# Reading a nanobody interface, mutation by mutation

The target is a heme peroxidase from Actinomycetes, or possibly one domain of it: MSAGVDVRVDALESALQSDLGDHAQWFRPRRYRDSLALSIIDAIFSTGARYATVENILDRYIAYREAQDGDATGDGAPELLATFAELGSSEAWAQDIGNRRPTSTTPGAPLKAEAVKEAATRLHAAGIATSEDLRVAADCDALHVVKAVWREVPGQRSGFTWSYLLLLAGIPAVQVDGIVATYVARALDVSGDDIDDDLVSELIDQVARRNEWLDTDIPTAIWRAEQRARSSGGR

The starting binder is a nanobody: DVQLQASGGGSVQAGGSLRLSCVASQNISDFLYLGWYRQVPGSQRERVALIFRRLIDYAGSVEGRFTISRDNAKNSIYLQMNNLKPEDSAVYYCRAVDGESYWGQGTQVTVSS

Predicted structure:
Amino acid sequence: MSAGVDVRVDALESALQSDLGDHAQWFRPRRYRDSLALSIIDAIFSTGARYATVENILDRYIAYREAQDGDATGDGAPELLATFAELGSSEAWAQDIGNRRPTSTTPGAPLKAEAVKEAATRLHAAGIATSEDLRVAADCDALHVVKAVWREVPGQRSGFTWSYLLLLAGIPAVQVDGIVATYVARALDVSGDDIDDDLVSELIDQVARRNEWLDTDIPTAIWRAEQRARSSGGR
Amino acid sequence: DVQLQASGGGSVQAGGSLRLSCVASQNISDFLYLGWYRQVPGSQRERVALIFRRLIDYAGSVEGRFTISRDNAKNSIYLQMNNLKPEDSAVYYCRAVDGESYWGQGTQVTVSS
């Protein structure tokens, strides 16, 4: 490792500590890399909710699938849609698996359970059945087209949940949006134009290895902090 | 090694139409992504239209005027360009992706005012 890389790793690690605090306090979601179903549920139910609430929903979905001899960790859109059909409605799904939280505070807003059904329906109709299909879209430089489908789902227009969905699906942070790369450039005191995705990925990986953190810990923590700051309108 | 052969360019008056074709050396059903791009000298190559799975997307500047399509039996990708404007003048390139990215050689479109 060159001396220049060591200095940059130290700079990034120092910025993370200063900006985000102790790693124990970071947002660290469960990893369901091969379950588009769990990723959709997590992404849509996460807004305005404590993560423990989301984890309980995920656990009920997993238990439901286990009771039918299924494996939720491999579920895609078809398996998720089947659970809505079996329970009979989004309302019944909300009662048994999800909760009754709406997608927004607007009167008459659909339930988050309905948004989960709509997301699975629209993605499946577009040819996105699995998390692997999302990774293929990334490899093909086609994520923006799939994002447009996601943004049609009630409550998902801001793109906040889309970026999180992609991170849950195992898409490298540098491909999700520019927020992580911008953060790293700022931590290194260089122009965003002067830093490339390979360097960003290498620095993140080295900080994570040094600290024995998961490969997703840094990107998710940066992303959540930046998205919250942008959503607050500068509070 | 995949080869893409683009054709159908030419000169046309503003308001006219052209149809670009791109023929692949192997089955285009093997590609998950098919697209058309254009480039004017001194500028970055711009995506014009794409097909990914069952999704089709267009650049805002060409939406409603251009149509991308495919014919798997002929291993061909098409760009129908209607109501052409002088600002549509460029070299047009087709692209196909199967994990690797392949480009056609380009075909010149020139629109006179």

The site is mostly helical. Target residues Ala126, Val136, Cys140, Ala142, Val145 and Val146 offer nonpolar surface, alongside the acidic Asp133 and Asp141 and the polar His144. The nanobody engages it mainly through its CDR2 loop.

Numbering is sequential along each chain, and mutations are always in the binder. All structures and changes in binding are computed from modelled interfaces rather than measured. Each design is made from, and compared with, the baseline, meaning the best design so far.

## 1. Positions 52 and 55

Isoleucine goes in place of Phe52 and valine in place of Leu55, both in CDR2. Phe52 rests against target Val136, Ala137, Cys140, Ala142 and Val146, while Leu55 covers Ala126, Val145, Val146 and Val149.

The pair is predicted to be severely damaging, and no reliable pose emerges. Both replacements are smaller, so they may leave the nonpolar patch underfilled.

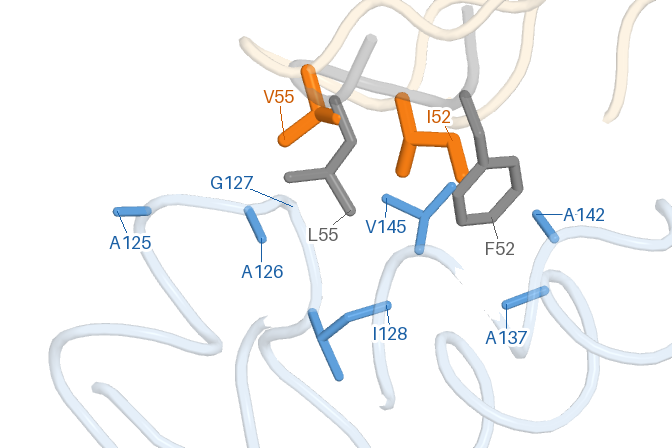
Binder Ile52 and Val55 are orange, the old side chains gray, and target residues including Ala126, Ala137 and Val145 blue. Dashes in these pictures mark polar contacts in a single prediction; the description keeps to bonds found in a majority of the models.

## 2. Positions 50 and 52

Isoleucine in place of Phe52 now accompanies glutamine in place of Leu50, a CDR2 residue touching target Val145.

This design is predicted to bind far more weakly, and its placement is uncertain. Losing the ring and bringing an amide beside valine could both contribute.

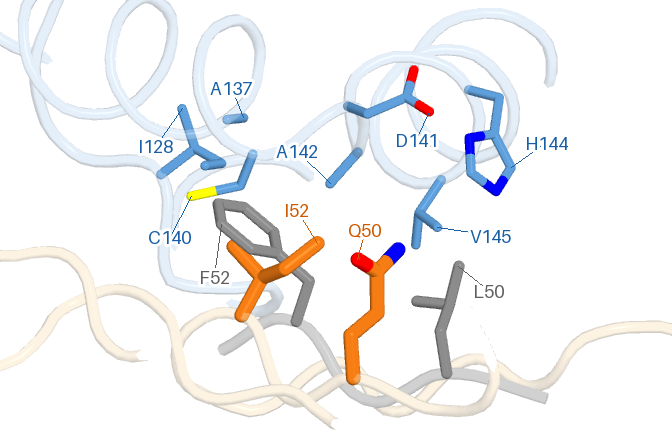
Binder mutations to Gln50 and Ile52, with target Ala137, Cys140 and Val145.

## 3. Position 54

Serine goes in place of Arg54 in CDR2. The arginine hydrogen-bonds to the target backbone at His124 and Ala125 and leans on Ala126.

The mutation is predicted to be tolerated, without a gain, so Arg54 stays. Serine keeps only the Ala125 bond, suggesting that arginine's length and charge add little here.

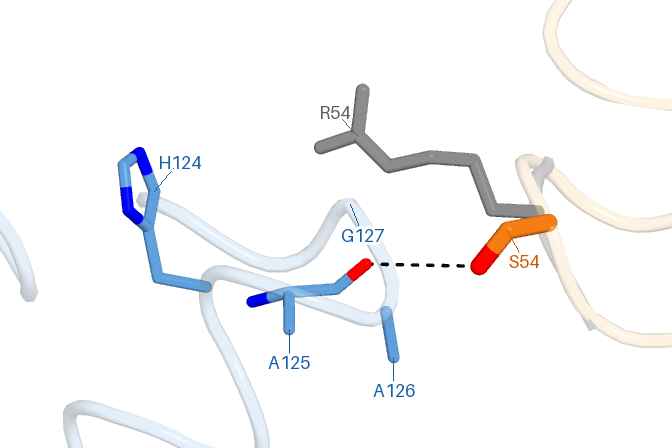
Serine in place of Arg54, beside target His124, Ala125 and Ala126.

## 4. Positions 52 and 54

Histidine in place of Phe52 alters the ring on the nonpolar patch, and aspartate in place of Arg54 reverses the charge beside target Ala125.

Together they are expected to reduce affinity sharply. No dependable pose is found, but the more polar histidine may suit the patch poorly, and aspartate cannot donate hydrogen bonds to backbone carbonyls.

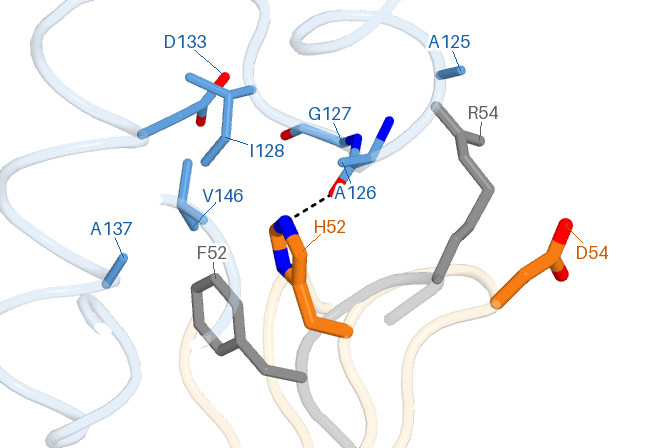
Binder mutations to His52 and Asp54, with target Ala125, Ala137 and Val146.

## 5. Position 53

Aspartate goes in place of Arg53, the CDR2 residue that forms a salt bridge with target Asp133.

The design is inferior by the score and cannot be placed with confidence. Repulsion between neighboring carboxylates is a plausible cause.

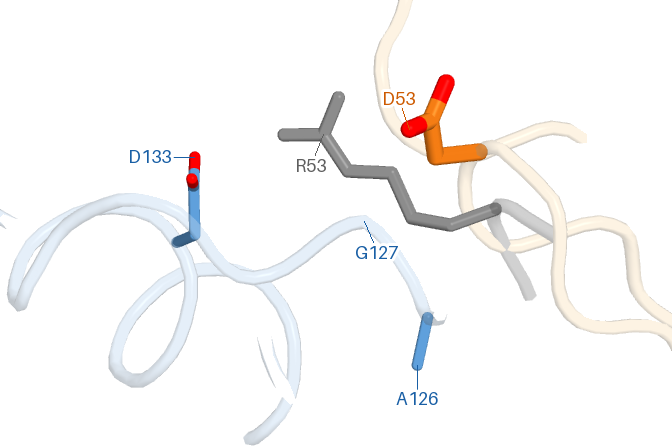
Aspartate in place of Arg53, near target Gly127 and Asp133.

## 6. Positions 54 and 55

Here we have valine in place of Arg54 and lysine in place of Leu55. Both old residues touch target Ala126, and the leucine also meets a cluster of target valines.

Binding is predicted to be much weaker, with no settled pose. Burying lysine's charge among valines is probably costly, although the mutations are not separated.

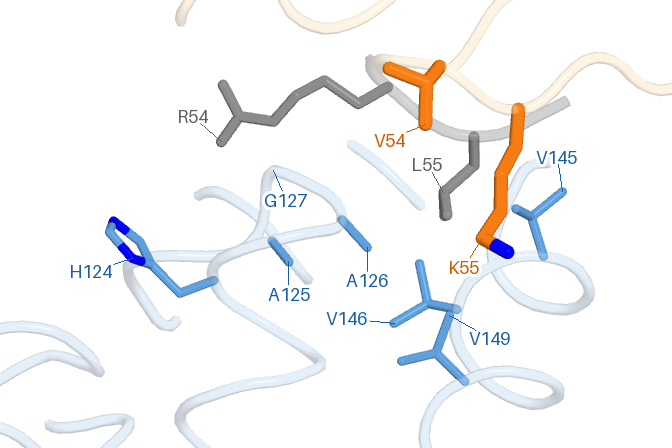
Binder mutations to Val54 and Lys55, with target Ala126, Val145 and Val149.

## 7. Positions 52 and 57

Tryptophan in place of Phe52 comes with histidine in place of Asp57. This CDR2 aspartate hydrogen-bonds to target His144 and touches Val145.

The combination is predicted to be strongly damaging, and the geometry is unresolved. Tryptophan may be too bulky, or histidine may fail to preserve the bond to His144.

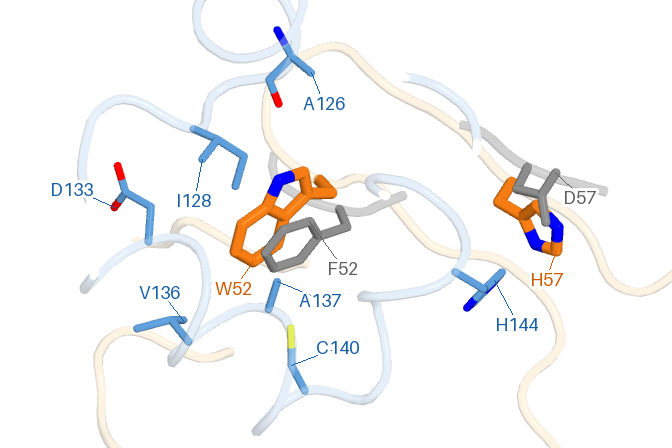
Binder mutations to Trp52 and His57, with target Val136, Cys140 and His144.

## 8. Positions 52 and 54

Isoleucine in place of Phe52, on the nonpolar patch, is paired with lysine in place of Arg54, beside target Ala125.

The design is predicted to bind more weakly and lacks a trustworthy pose. Since lysine keeps the charge and position 54 accepts serine, the missing ring is the likelier cause.

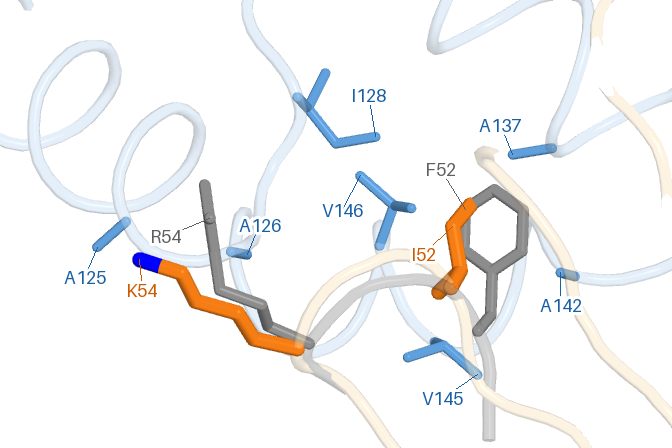
Binder mutations to Ile52 and Lys54, with target Ala125, Ala137 and Val146.

## 9. Positions 33 and 57

Tryptophan goes in place of Tyr33, which reaches from CDR1 to target Cys140 and Ala142. Threonine goes in place of Asp57, the partner of target His144.

By the score, this design is far inferior. With no reliable pose, crowding by the larger ring and a lost hydrogen bond remain conjectures.

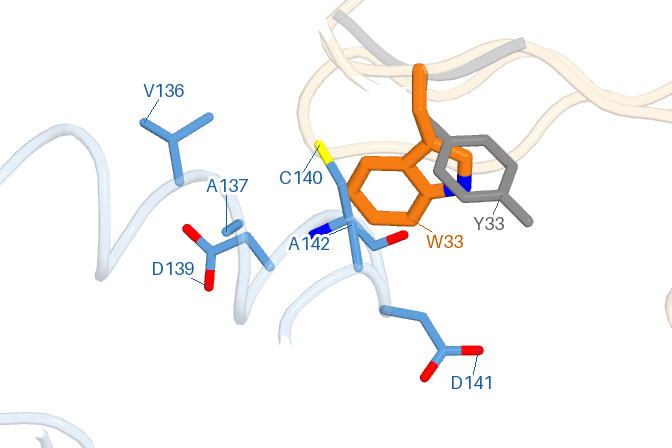
Tryptophan in place of Tyr33, laid onto the baseline pose near target Cys140 and Ala142.

## 10. Positions 29, 54 and 97

This design has proline in place of Ser29, valine in place of Arg54 and isoleucine in place of Val97. Ser29, in CDR1, makes no consistent target contact. Arg54 bonds to the target backbone, and Val97, in CDR3, touches target Cys140.

The set is predicted to be advantageous and becomes the baseline. Pro29 still has no steady contact, Val54 rests on target Ala126 without the backbone bonds, and Ile97 meets Cys140. These contacts do not clearly explain the gain, though proline might stiffen CDR1.

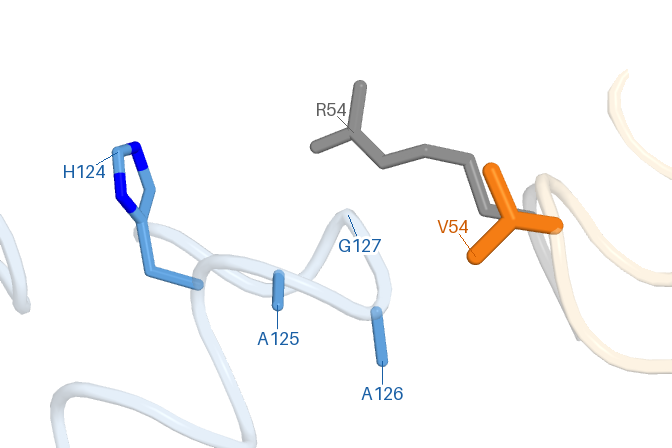
Valine in place of Arg54, beside target Ala125 and Ala126.

## 11. Position 57

Isoleucine goes in place of Asp57, next to target His144 and Val145.

This single mutation is expected to reduce affinity greatly, and it yields no convincing pose. Isoleucine's side chain cannot hydrogen-bond, which suggests that the link to His144 matters more than extra nonpolar surface.

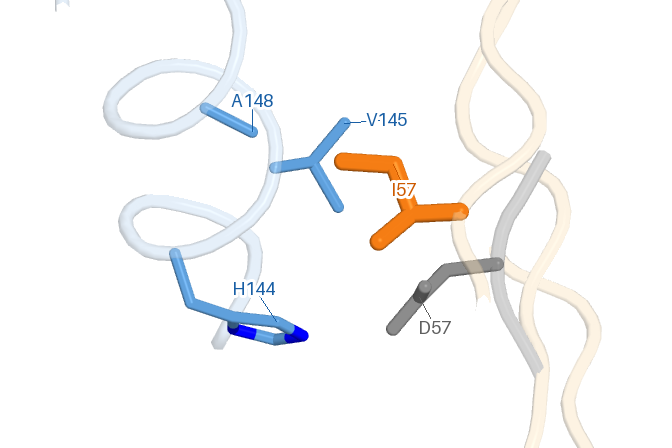
Isoleucine in place of Asp57, with target His144, Val145 and Ala148.

## 12. Positions 32 and 97

Aspartate goes in place of Leu32, a CDR1 residue touching target Val136, and tyrosine in place of Ile97, which touches target Cys140.

The design is predicted to bind much more tightly, and both mutations enter the baseline. Asp32 still meets Val136, while Tyr97 spans target Asp139 and Cys140. Binder Arg95 now contacts Cys140 and hydrogen-bonds to its backbone, and binder Arg53 shifts its packing from target Gly127 to Asp133. The broader CDR3 contact may explain the gain, but neither mutation is tested alone.

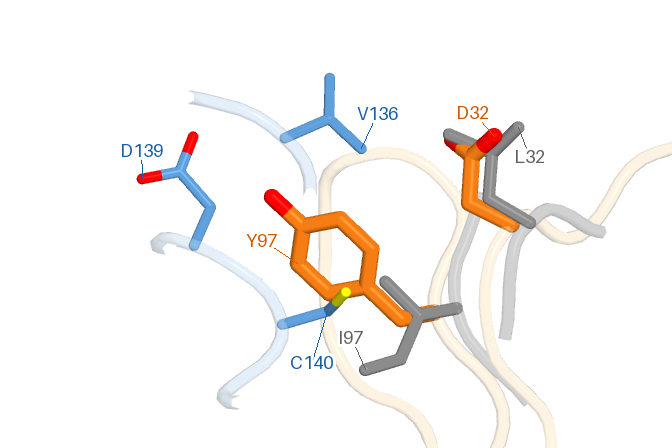
Binder mutations to Asp32 and Tyr97, with target Val136, Asp139 and Cys140.

## 13. Positions 53, 55 and 97

Alanine goes in place of Arg53, isoleucine in place of Leu55 and phenylalanine in place of Tyr97. On the target, Arg53 engages Asp133 and the Gly127 backbone, Leu55 the valine cluster, and Tyr97 Asp139 and Cys140.

The result is far inferior by the score, with no secure placement. Lost polar contacts or altered branching at position 55 could be responsible.

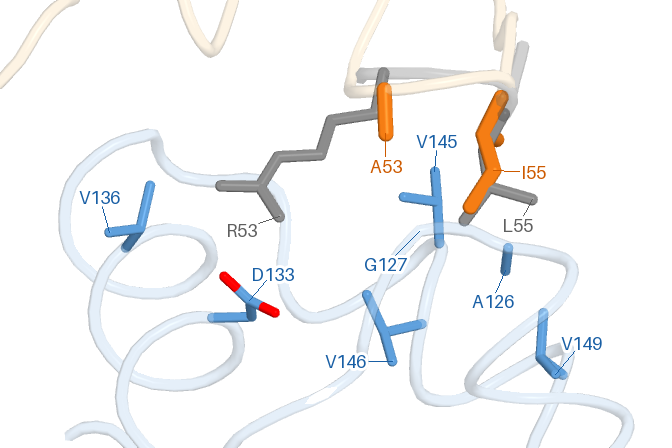
Binder mutations to Ala53 and Ile55, with target Gly127, Asp133 and Val146.

## 14. Position 53

Tyrosine goes in place of Arg53, the salt-bridge partner of target Asp133.

The mutation is expected to enhance affinity and joins the baseline. Tyr53 hydrogen-bonds to Asp133 and lies against it and target Gly127 and Ile128. A positive charge thus seems unnecessary when a side chain can both donate a hydrogen bond and cover the adjacent loop.

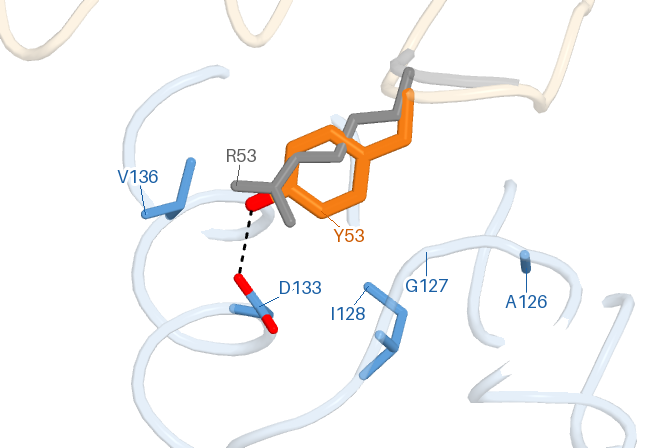
Tyrosine in place of Arg53, with target Gly127, Ile128 and Asp133.

## 15. Positions 33, 53 and 97

Proline goes in place of Tyr33, histidine in place of Tyr53 and aspartate in place of Tyr97. Tyr33 and Tyr97 both touch target Cys140, while Tyr53 bonds to Asp133.

These mutations are predicted to be highly damaging. Pro33 keeps only Cys140, His53 keeps only target Gly127, and Asp97 merely grazes Cys140. Binder Asp32 and Phe52 lose target Val136, and Phe52 also loses Cys140. Binder Arg47 and Leu50 gain packing against target His144 and Ala142 respectively, apparently too little to replace the tyrosines.

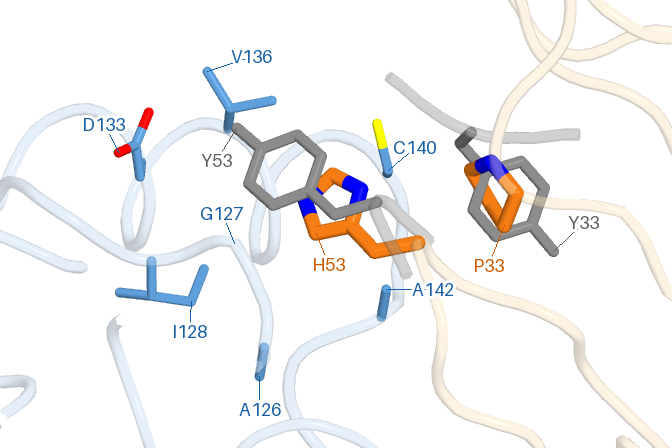
Binder mutations to Pro33 and His53, with target Gly127, Asp133 and Cys140.

## 16. Position 55

Aspartate goes in place of Leu55, which sits among target Ala126, Val145, Val146 and Val149.

The design is predicted to bind far more weakly, and no clear pose results. A carboxylate here would probably shed water without finding a polar partner.

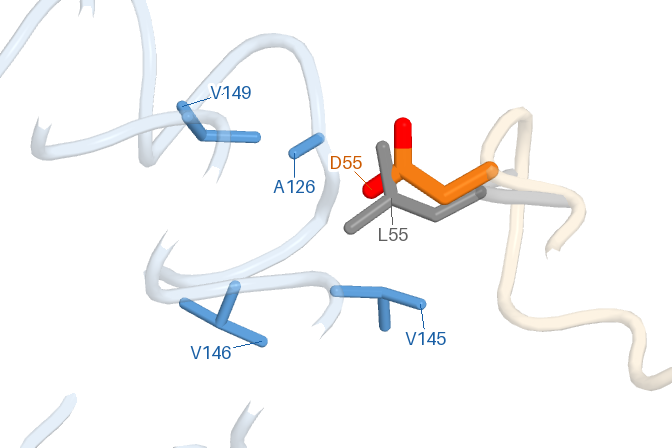
Aspartate in place of Leu55, laid onto the baseline pose among target Ala126, Val145, Val146 and Val149.

## What this target wants

The best design overall is design 14: DVQLQASGGGSVQAGGSLRLSCVASQNIPDFDYLGWYRQVPGSQRERVALIFYVLIDYAGSVEGRFTISRDNAKNSIYLQMNNLKPEDSAVYYCRAYDGESYWGQGTQVTVSS

It carries Pro29, Asp32, Tyr53, Val54 and Tyr97, has a confidently modelled interface, and is predicted to bind much more tightly than the start.

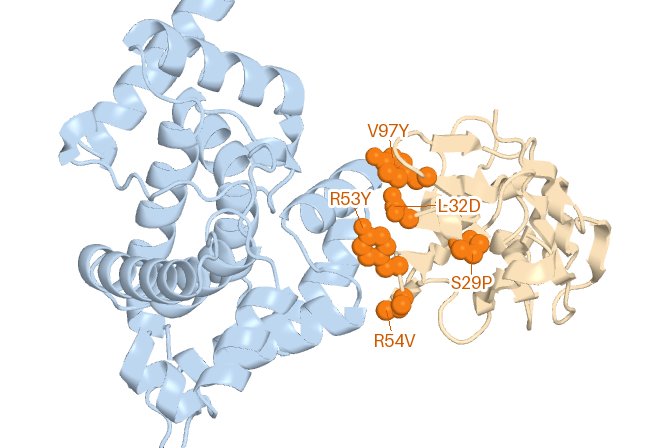
The final complex, with the target pale blue, the binder pale orange and side chains that differ from the start as orange spheres.

The predictions favor a nonpolar core of binder Phe52 and Leu55 against the target's alanines and valines. Around it, they favor hydrogen-bonding side chains: tyrosine at 53 for target Asp133, and aspartate at 57 for target His144. Binder Tyr97, introduced together with Asp32, joins Tyr33 and Arg95 around target Cys140. Position 54 is more permissive, accepting serine or, alongside other mutations, valine.

The predictions disfavor aspartate at binder positions 53 and 55, and nonpolar isoleucine at 57. Every design replacing Phe52, Tyr33 or Leu50 also fares worse, although always with other mutations present, so keeping those residues is the cautious choice.